Researcher: How can a nanobody grip a site where exposed strands and proline-bearing loops mix acidic, basic and nonpolar side chains? The target is a DUF4156 domain-containing protein from Polaromonas.

Target sequence: MAGLAALLSACVAPGSQLESPPQTVQLDGHAYRVEQITASTWSAQAPRHLPDGPQKKANLVRAIEKASSCKVTDSSYGAGGVALNAQVDCGSRLKN

Starting nanobody: QVQLQESGGGLEQAGDSLRLSCAASGLTVSDYDMGWFRQAPGKEREFVAYIDWSGGTTYYTNSVKGRFTISRDNAKNTVYLQMNSLKPEDTAVYYCARLFIGSDYTDESNVRYWGQGTQVTVSS

Structure prediction before any mutation:
């Protein structure tokens, strides 16, 4: 019953999986949360206690690029100013 | 499998208070931004309240500010909506929601998981 072939199949009983939490990326000693929304769209969220500024904005971009392994090509801040929503380009590796 | 189960709805009189609960299974509520939406008969579903994953930031639609409070209990894996000074205009099915992080929390297209809903009816 619990043979190796059963472990290699992708069958998982309903209700046995816990949803994986959003990824965490550590930048400048702070945890940034990153979640993929679609194949090319990602969101990142900074800790609420961080002051607004260019470093927080840069780290939101870095968090998405680090988590996705892709380059951010377009981005906008979400409502409330602590999050970033971004498009990524995973085919831009030819530019390197 | 993720399930959000609302409870606590019922029939109230204007001016009464009611607390809704949203018990989660298959996810840990403190990992996510959570919200409440509501749908009145014949209307589109609308944003009511939001709490971020840390629990430190909340937002409300204007018509409920000062009357409703979103909160959570991480030990019970449950999100609450305390509804004070109820009005007939609050009559709706109330839905618990898990939102994608960093998205516009008022837009229901950013909801990853919905609860089944609980009816709140407020008579004058």
């Amino acid at each position: 019953m619990a043979g190796l072939a059963a472990l290699l199949s992708a069958c998982v009983a309903p209700g046995s999986q816990l949803e994986s939490p959003p990824q965490t990326v550590q930048l400048d000693g702070h945890a940034y949360r990153v979640e993929q929304i679609t194949a090319s769209t990602w969101s990142a969220q900074a800790p609420r206690h961080l002051p607004d500024g260019p470093q927080k904005k840069a780290n939101l971009v870095r968090a998405i690029e680090k988590a996705s392994s892709c380059k951010v090509t377009d981005s906008s801040y979400g409502a409330g100013g602590v999050a970033l929503n971004a498009q990524v380009d995973c085919g831009s590796r030819l530019k390197n | 499998q993720v399930q959000l189960q609302e409870s606590g709805g019922g029939l109230e009189q204007a001016g009464d208070s009611l607390r809704l609960s949203c018990a989660a299974s298959g996810l840990t509520v403190s990992d996510y931004d959570m919200g409440w939406f509501r749908q009145a008969p014949g209307k589109e579903r609308e944003f009511v309240a939001y709490i971020d994953w840390s629990g430190g930031t909340t937002y409300y639609t204007n018509s409920v500010k000062g009357r409703f409070t979103i909160s959570r209990d991480n030990a019970k894996n449950t999100v609450y909506l305390q509804m004070n000074s109820l009005k007939p205009e609050d009559t709706a099915v109330y839905y618990c929601a898990r939102l994608f992080i960093g998205s516009d929390y008022t837009d229901e297209s950013n909801v990853r998981y919905w609860g089944q809903g609980t009816q709140v009816t407020v008579s004058s």

Modeller: It has to pair the polar groups it buries while fitting closely against the rest. Every structure and outcome here is computed, and none is measured. Numbering is sequential along each chain, not by antibody convention. The starting nanobody has no reliable modelled pose and is our first template, the best design so far.

Researcher: What does Asp33Glu/Ser54Val do, in the binder's CDR1 and CDR2? Neither original residue has a dependable contact.

Modeller: Predicted binding is weaker. The pose remains uncertain, so contacts cannot explain why.

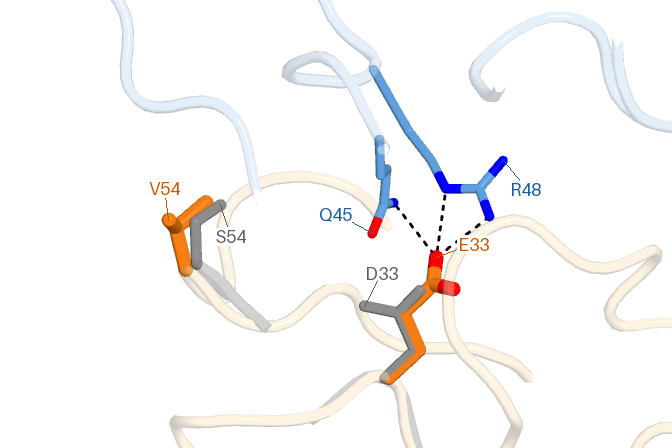
Asp33Glu/Ser54Val near target Gln45 and Arg48, with old side chains gray, new ones orange and target residues blue. In every panel, a dashed line is a polar contact in that particular model; a bond that most other predictions lack is treated as absent in the text.

Researcher: And Trp53Ser/Ile101Tyr, in CDR2 and CDR3, where the old partners are also unknown?

Modeller: The calculation disfavors it. There is still no trustworthy pose, and neither substitution can be blamed individually.

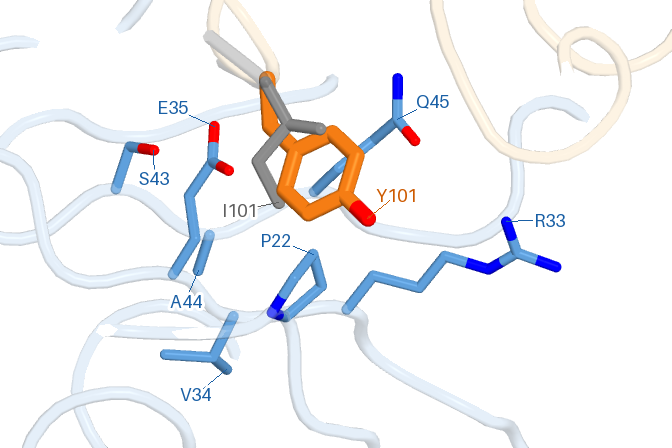
Ile101Tyr with target Arg33, Glu35, Ser43 and Gln45.

Researcher: What about Ile101Val alone, trimming one carbon from that CDR3 residue?

Modeller: It is predicted to bind better and becomes the template. A defined pose appears, with Val101 against target Pro22, Arg33, Glu35 and Gln45, and its backbone hydrogen-bonded to Glu35 and Ser43. The shorter side chain probably lets the loop get close enough to the strands to make those bonds.

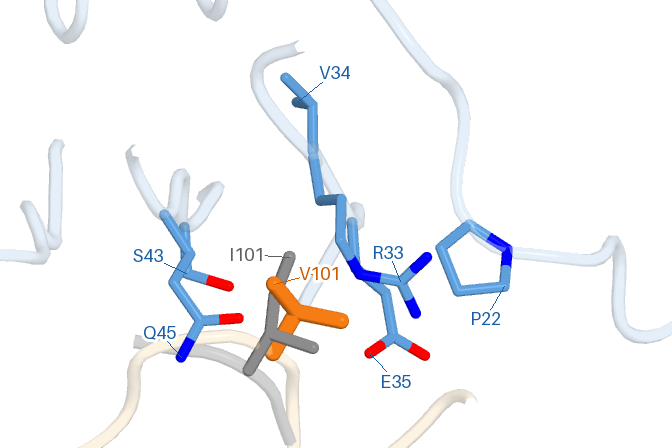
Ile101Val with target Pro22, Arg33, Glu35, Ser43 and Gln45.

Researcher: Val101Phe puts an aromatic ring among those same partners. How does it fare?

Modeller: This variant is expected to be a weaker binder. The pose becomes unreliable again, suggesting too little room for the ring.

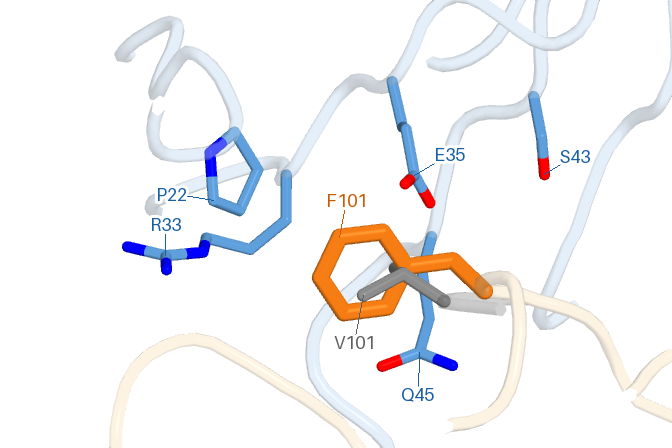
Val101Phe with target Pro22, Arg33, Glu35, Ser43 and Gln45.

Researcher: In CDR2, Trp53 lies against target Arg33 and hydrogen-bonds to Gln45. What happens with Trp53Asp?

Modeller: Predicted binding is essentially unchanged, so Trp53 stays. Asp53 loses the Gln45 bond but forms a salt bridge with target Arg33, as does binder Asp33. Charge pairing may compensate for the missing ring.

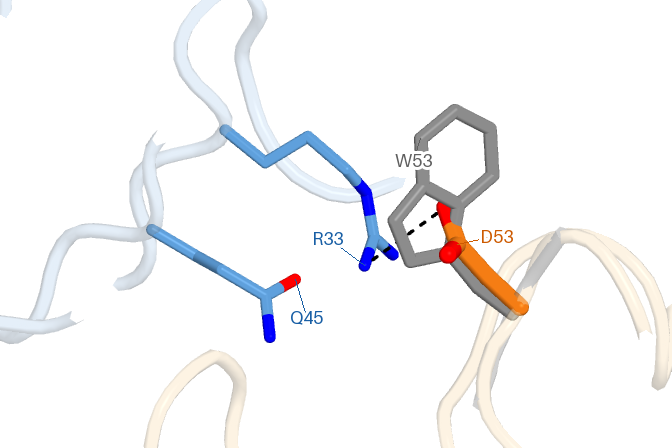
Trp53Asp with target Arg33 and Gln45.

Researcher: In CDR1, Asp31 makes a backbone hydrogen bond to target Arg33, and Tyr32 rests on Pro22. What of Asp31Ile/Tyr32Ser?

Modeller: It is predicted to bind far worse, with no dependable pose. Removing the ring from Pro22 is a plausible cause, though isoleucine could also fit badly.

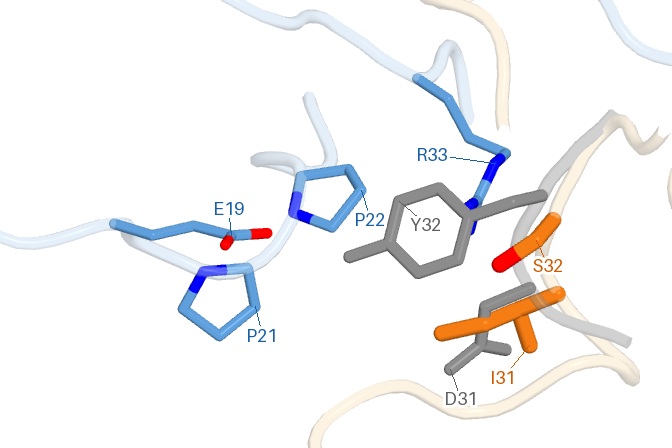
Asp31Ile/Tyr32Ser with target Glu19, Pro21, Pro22 and Arg33.

Researcher: Val101Thr/Tyr113His changes two CDR3 residues: the valine against the strands, and a tyrosine that touches and hydrogen-bonds to target Glu19. What follows?

Modeller: The pair is disfavored by the calculation. His113 keeps both Glu19 interactions. Thr101 keeps the backbone bonds and adds a hydrogen bond to Glu35, but packs only against Gln45. Swapping a methyl for a hydroxyl may cost useful nonpolar contact, although this variant doesn't separate the two substitutions.

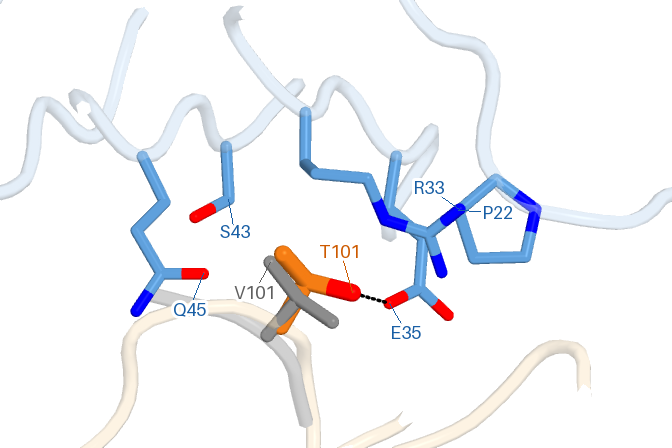
Val101Thr with target Pro22, Arg33, Glu35, Ser43 and Gln45.

Researcher: And Tyr113Phe, removing the hydroxyl from that partner of Glu19?

Modeller: The prediction hardly moves, and the template stands. Phe113 still leans on Glu19 without the hydrogen bond, so that bond seems to contribute little overall.

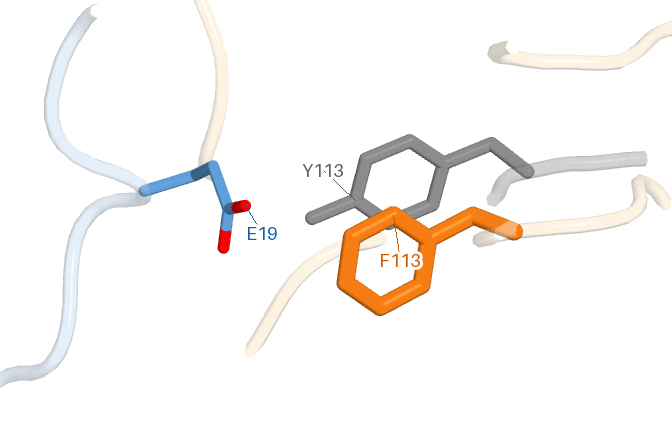
Tyr113Phe with target Glu19.

Researcher: Tyr32Trp enlarges the CDR1 ring resting on Pro22. What is the result?

Modeller: Predicted binding is stronger, and Trp32 joins the template. It reaches target Glu19, Pro21, Pro22 and Glu35. Binder Asp31 also meets Pro21, and Gly26 makes a backbone-to-backbone hydrogen bond with Glu19. The broad indole probably suits the proline rings while bridging loop and strand.

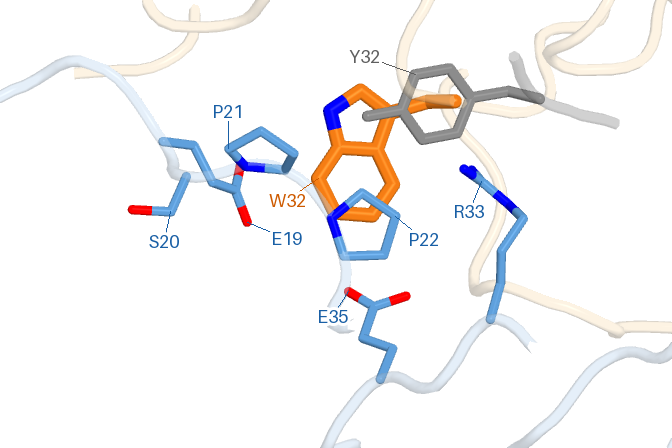
Tyr32Trp with target Glu19, Pro21, Pro22 and Glu35.

Researcher: Gly26 has that backbone bond, while Asp31 touches Pro21 and bonds through its backbone to target Arg33. How does Gly26His/Asp31Tyr compare?

Modeller: The calculation favors it, and both substitutions carry forward. The backbone bonds survive, His26 reaches target Gln17, and Tyr31 lies on Pro21. Elsewhere in the binder, Leu27 gains contact with Glu19, Val101 trades Pro22 for Gln45, and Thr57 eases off Arg48. Fuller coverage of the target loop may explain the gain, but neither substitution can take sole credit.

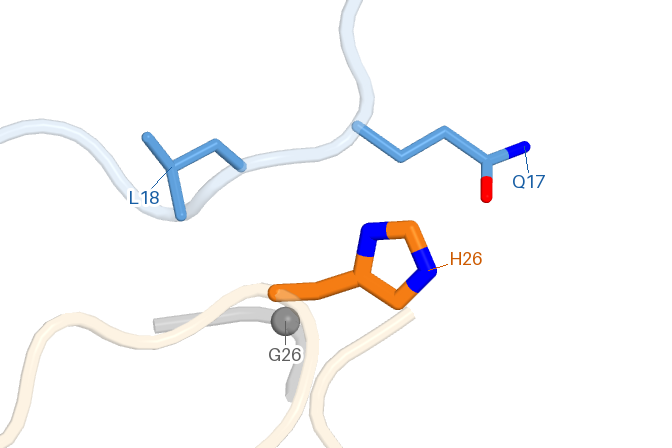
Gly26His with target Gln17 and Leu18.

Researcher: Tyr50 in CDR2 hydrogen-bonds to target Arg48, and Phe100 in CDR3 covers Glu35 and Ile37. What about Tyr50Asn/Phe100Arg?

Modeller: That is expected to be a much weaker binder. Asn50 has no lasting target contact, and Arg100 touches only Ile37. A new salt bridge from binder Asp33 to Arg48 doesn't make up the difference. Losing either ring could be responsible.

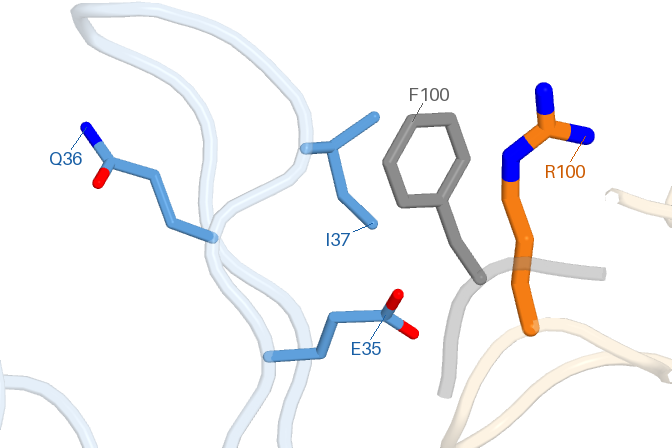
Phe100Arg with target Glu35, Gln36 and Ile37.

Researcher: Thr57, in CDR2, only grazes target Arg48. What does Thr57Arg do?

Modeller: It is predicted to bind about as well, so threonine stays. Arg57 lies against Arg48, where repulsion between like charges may cancel the added contact. Val101 also loses touch with Gln45.

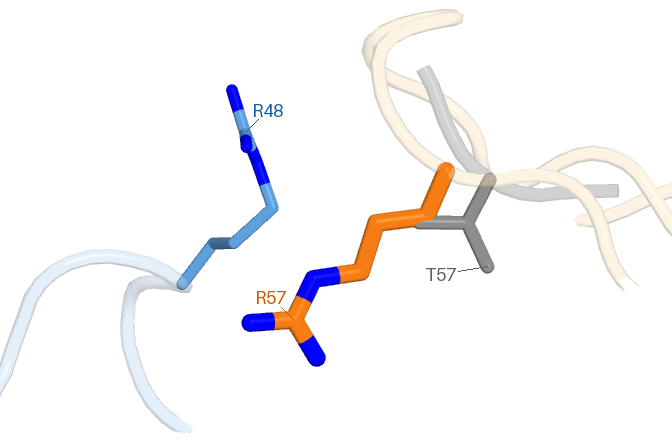
Thr57Arg with target Arg48.

Researcher: And Thr57Arg/Tyr113His, replacing both that threonine and the tyrosine bonded to Glu19?

Modeller: Again the calculation has no real preference, and the template is unchanged. Arg57 sits by Arg48, while His113 touches and hydrogen-bonds to Glu19, apparently standing in for tyrosine.

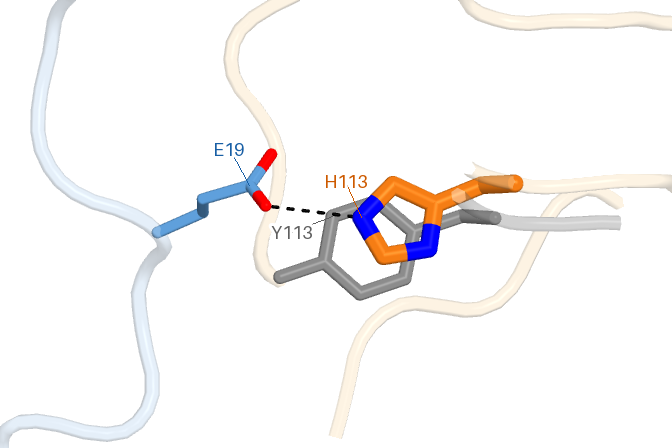
Tyr113His with target Glu19.

Researcher: In CDR3, Phe100 covers Glu35 and Ile37, while Arg112 just brushes Glu35. How does Phe100Tyr/Arg112Lys fare?

Modeller: Predicted binding stays level, and neither substitution is kept. Tyr100 preserves both contacts, consistent with the ring being what matters. Lys112 forms a salt bridge with target Glu19 for no evident gain, perhaps because binder Arg98 already pairs with that acid.

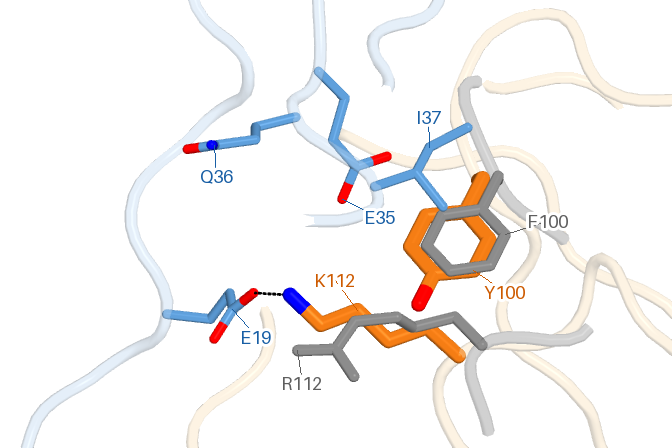
Phe100Tyr/Arg112Lys with target Glu19, Glu35, Gln36 and Ile37.

Researcher: His26 touches Gln17 and bonds to Glu19's backbone, and Val101 sits against target Arg33, Glu35 and Gln45. What happens with His26Tyr/Val101Tyr?

Modeller: It is strongly disfavored by the calculation, and no reliable pose remains. Crowding at binder position 101 is the likelier cause, given the phenylalanine result, but Tyr26 may contribute.

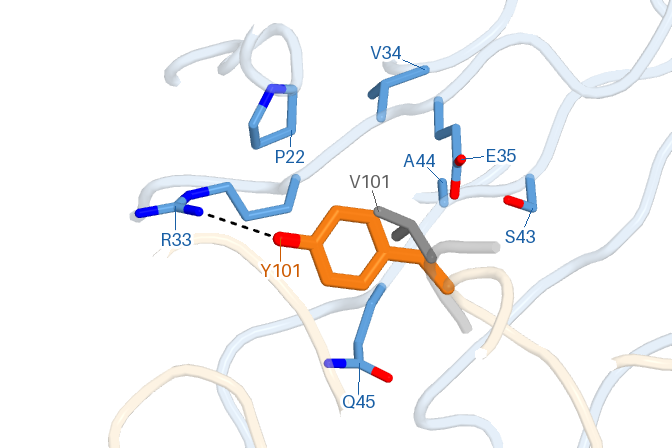
Val101Tyr with target Arg33, Glu35, Ser43 and Gln45.

Researcher: What about Tyr113His by itself, replacing the ring that touches and bonds to Glu19?

Modeller: It is expected to bind comparably, so tyrosine stays. Here His113 scarcely reaches Glu19, while Val101 regains Pro22. This tolerance points toward threonine as the liability in Val101Thr/Tyr113His, although that variant had an earlier template.

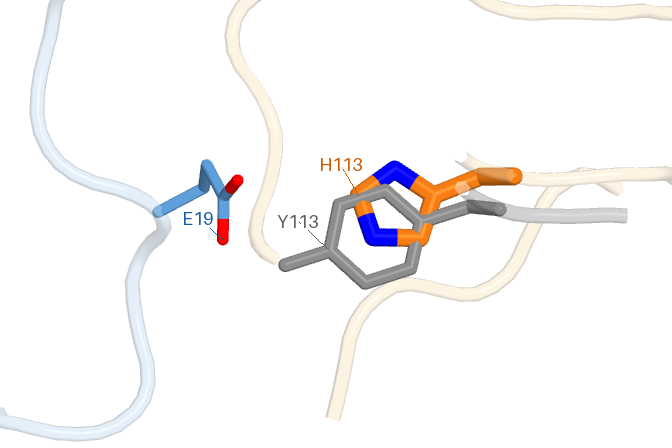
Tyr113His with target Glu19.

Researcher: Tyr31 lies on Pro21, with its backbone bonded to target Arg33. What does Tyr31Phe change?

Modeller: Predicted binding is much the same, and Tyr31 is retained. Phe31 keeps both interactions, so the hydroxyl looks dispensable.

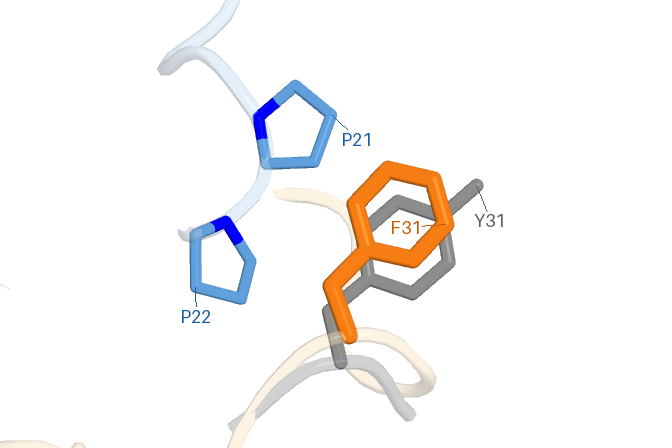
Tyr31Phe with target Pro21 and Pro22.

Researcher: Which design is best overall?

Modeller: The one carrying Gly26His/Asp31Tyr/Tyr32Trp/Ile101Val. It is predicted to bind far better than the start, with moderate confidence in the modelled interface.

Final sequence: QVQLQESGGGLEQAGDSLRLSCAASHLTVSYWDMGWFRQAPGKEREFVAYIDWSGGTTYYTNSVKGRFTISRDNAKNTVYLQMNSLKPEDTAVYYCARLFVGSDYTDESNVRYWGQGTQVTVSS

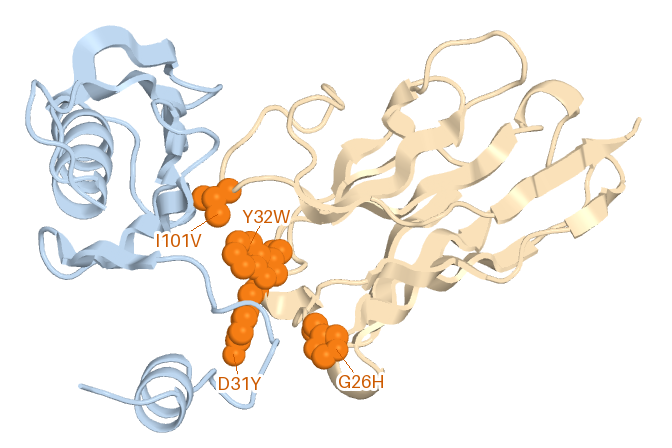
The whole final complex, with the target pale blue, the binder pale orange and side chains that differ from the start as orange spheres.

Researcher: So what does this target want from a binder?

Modeller: The predictions favor a small, nonpolar valine at binder position 101, with its backbone bonded to target Glu35 and Ser43. They favor rings along the target's proline loop: tryptophan at 32 and, on less direct evidence, tyrosine or phenylalanine at 31 and histidine at 26. An aromatic at 100 covers Glu35 and Ile37.

Around that core, binder Arg98 pairs with Glu19 and Glu35, and Asp52 with Arg48, though neither is varied here. Tyr50 also bonds to Arg48. Positions 53, 57 and 113 tolerate the alternatives tried.

The calculations argue against larger side chains at 101, and probably polar ones. They also disfavor the paired substitutions that strip rings from 32 or from 50 and 100. An extra salt bridge at this site does not by itself promise stronger predicted binding.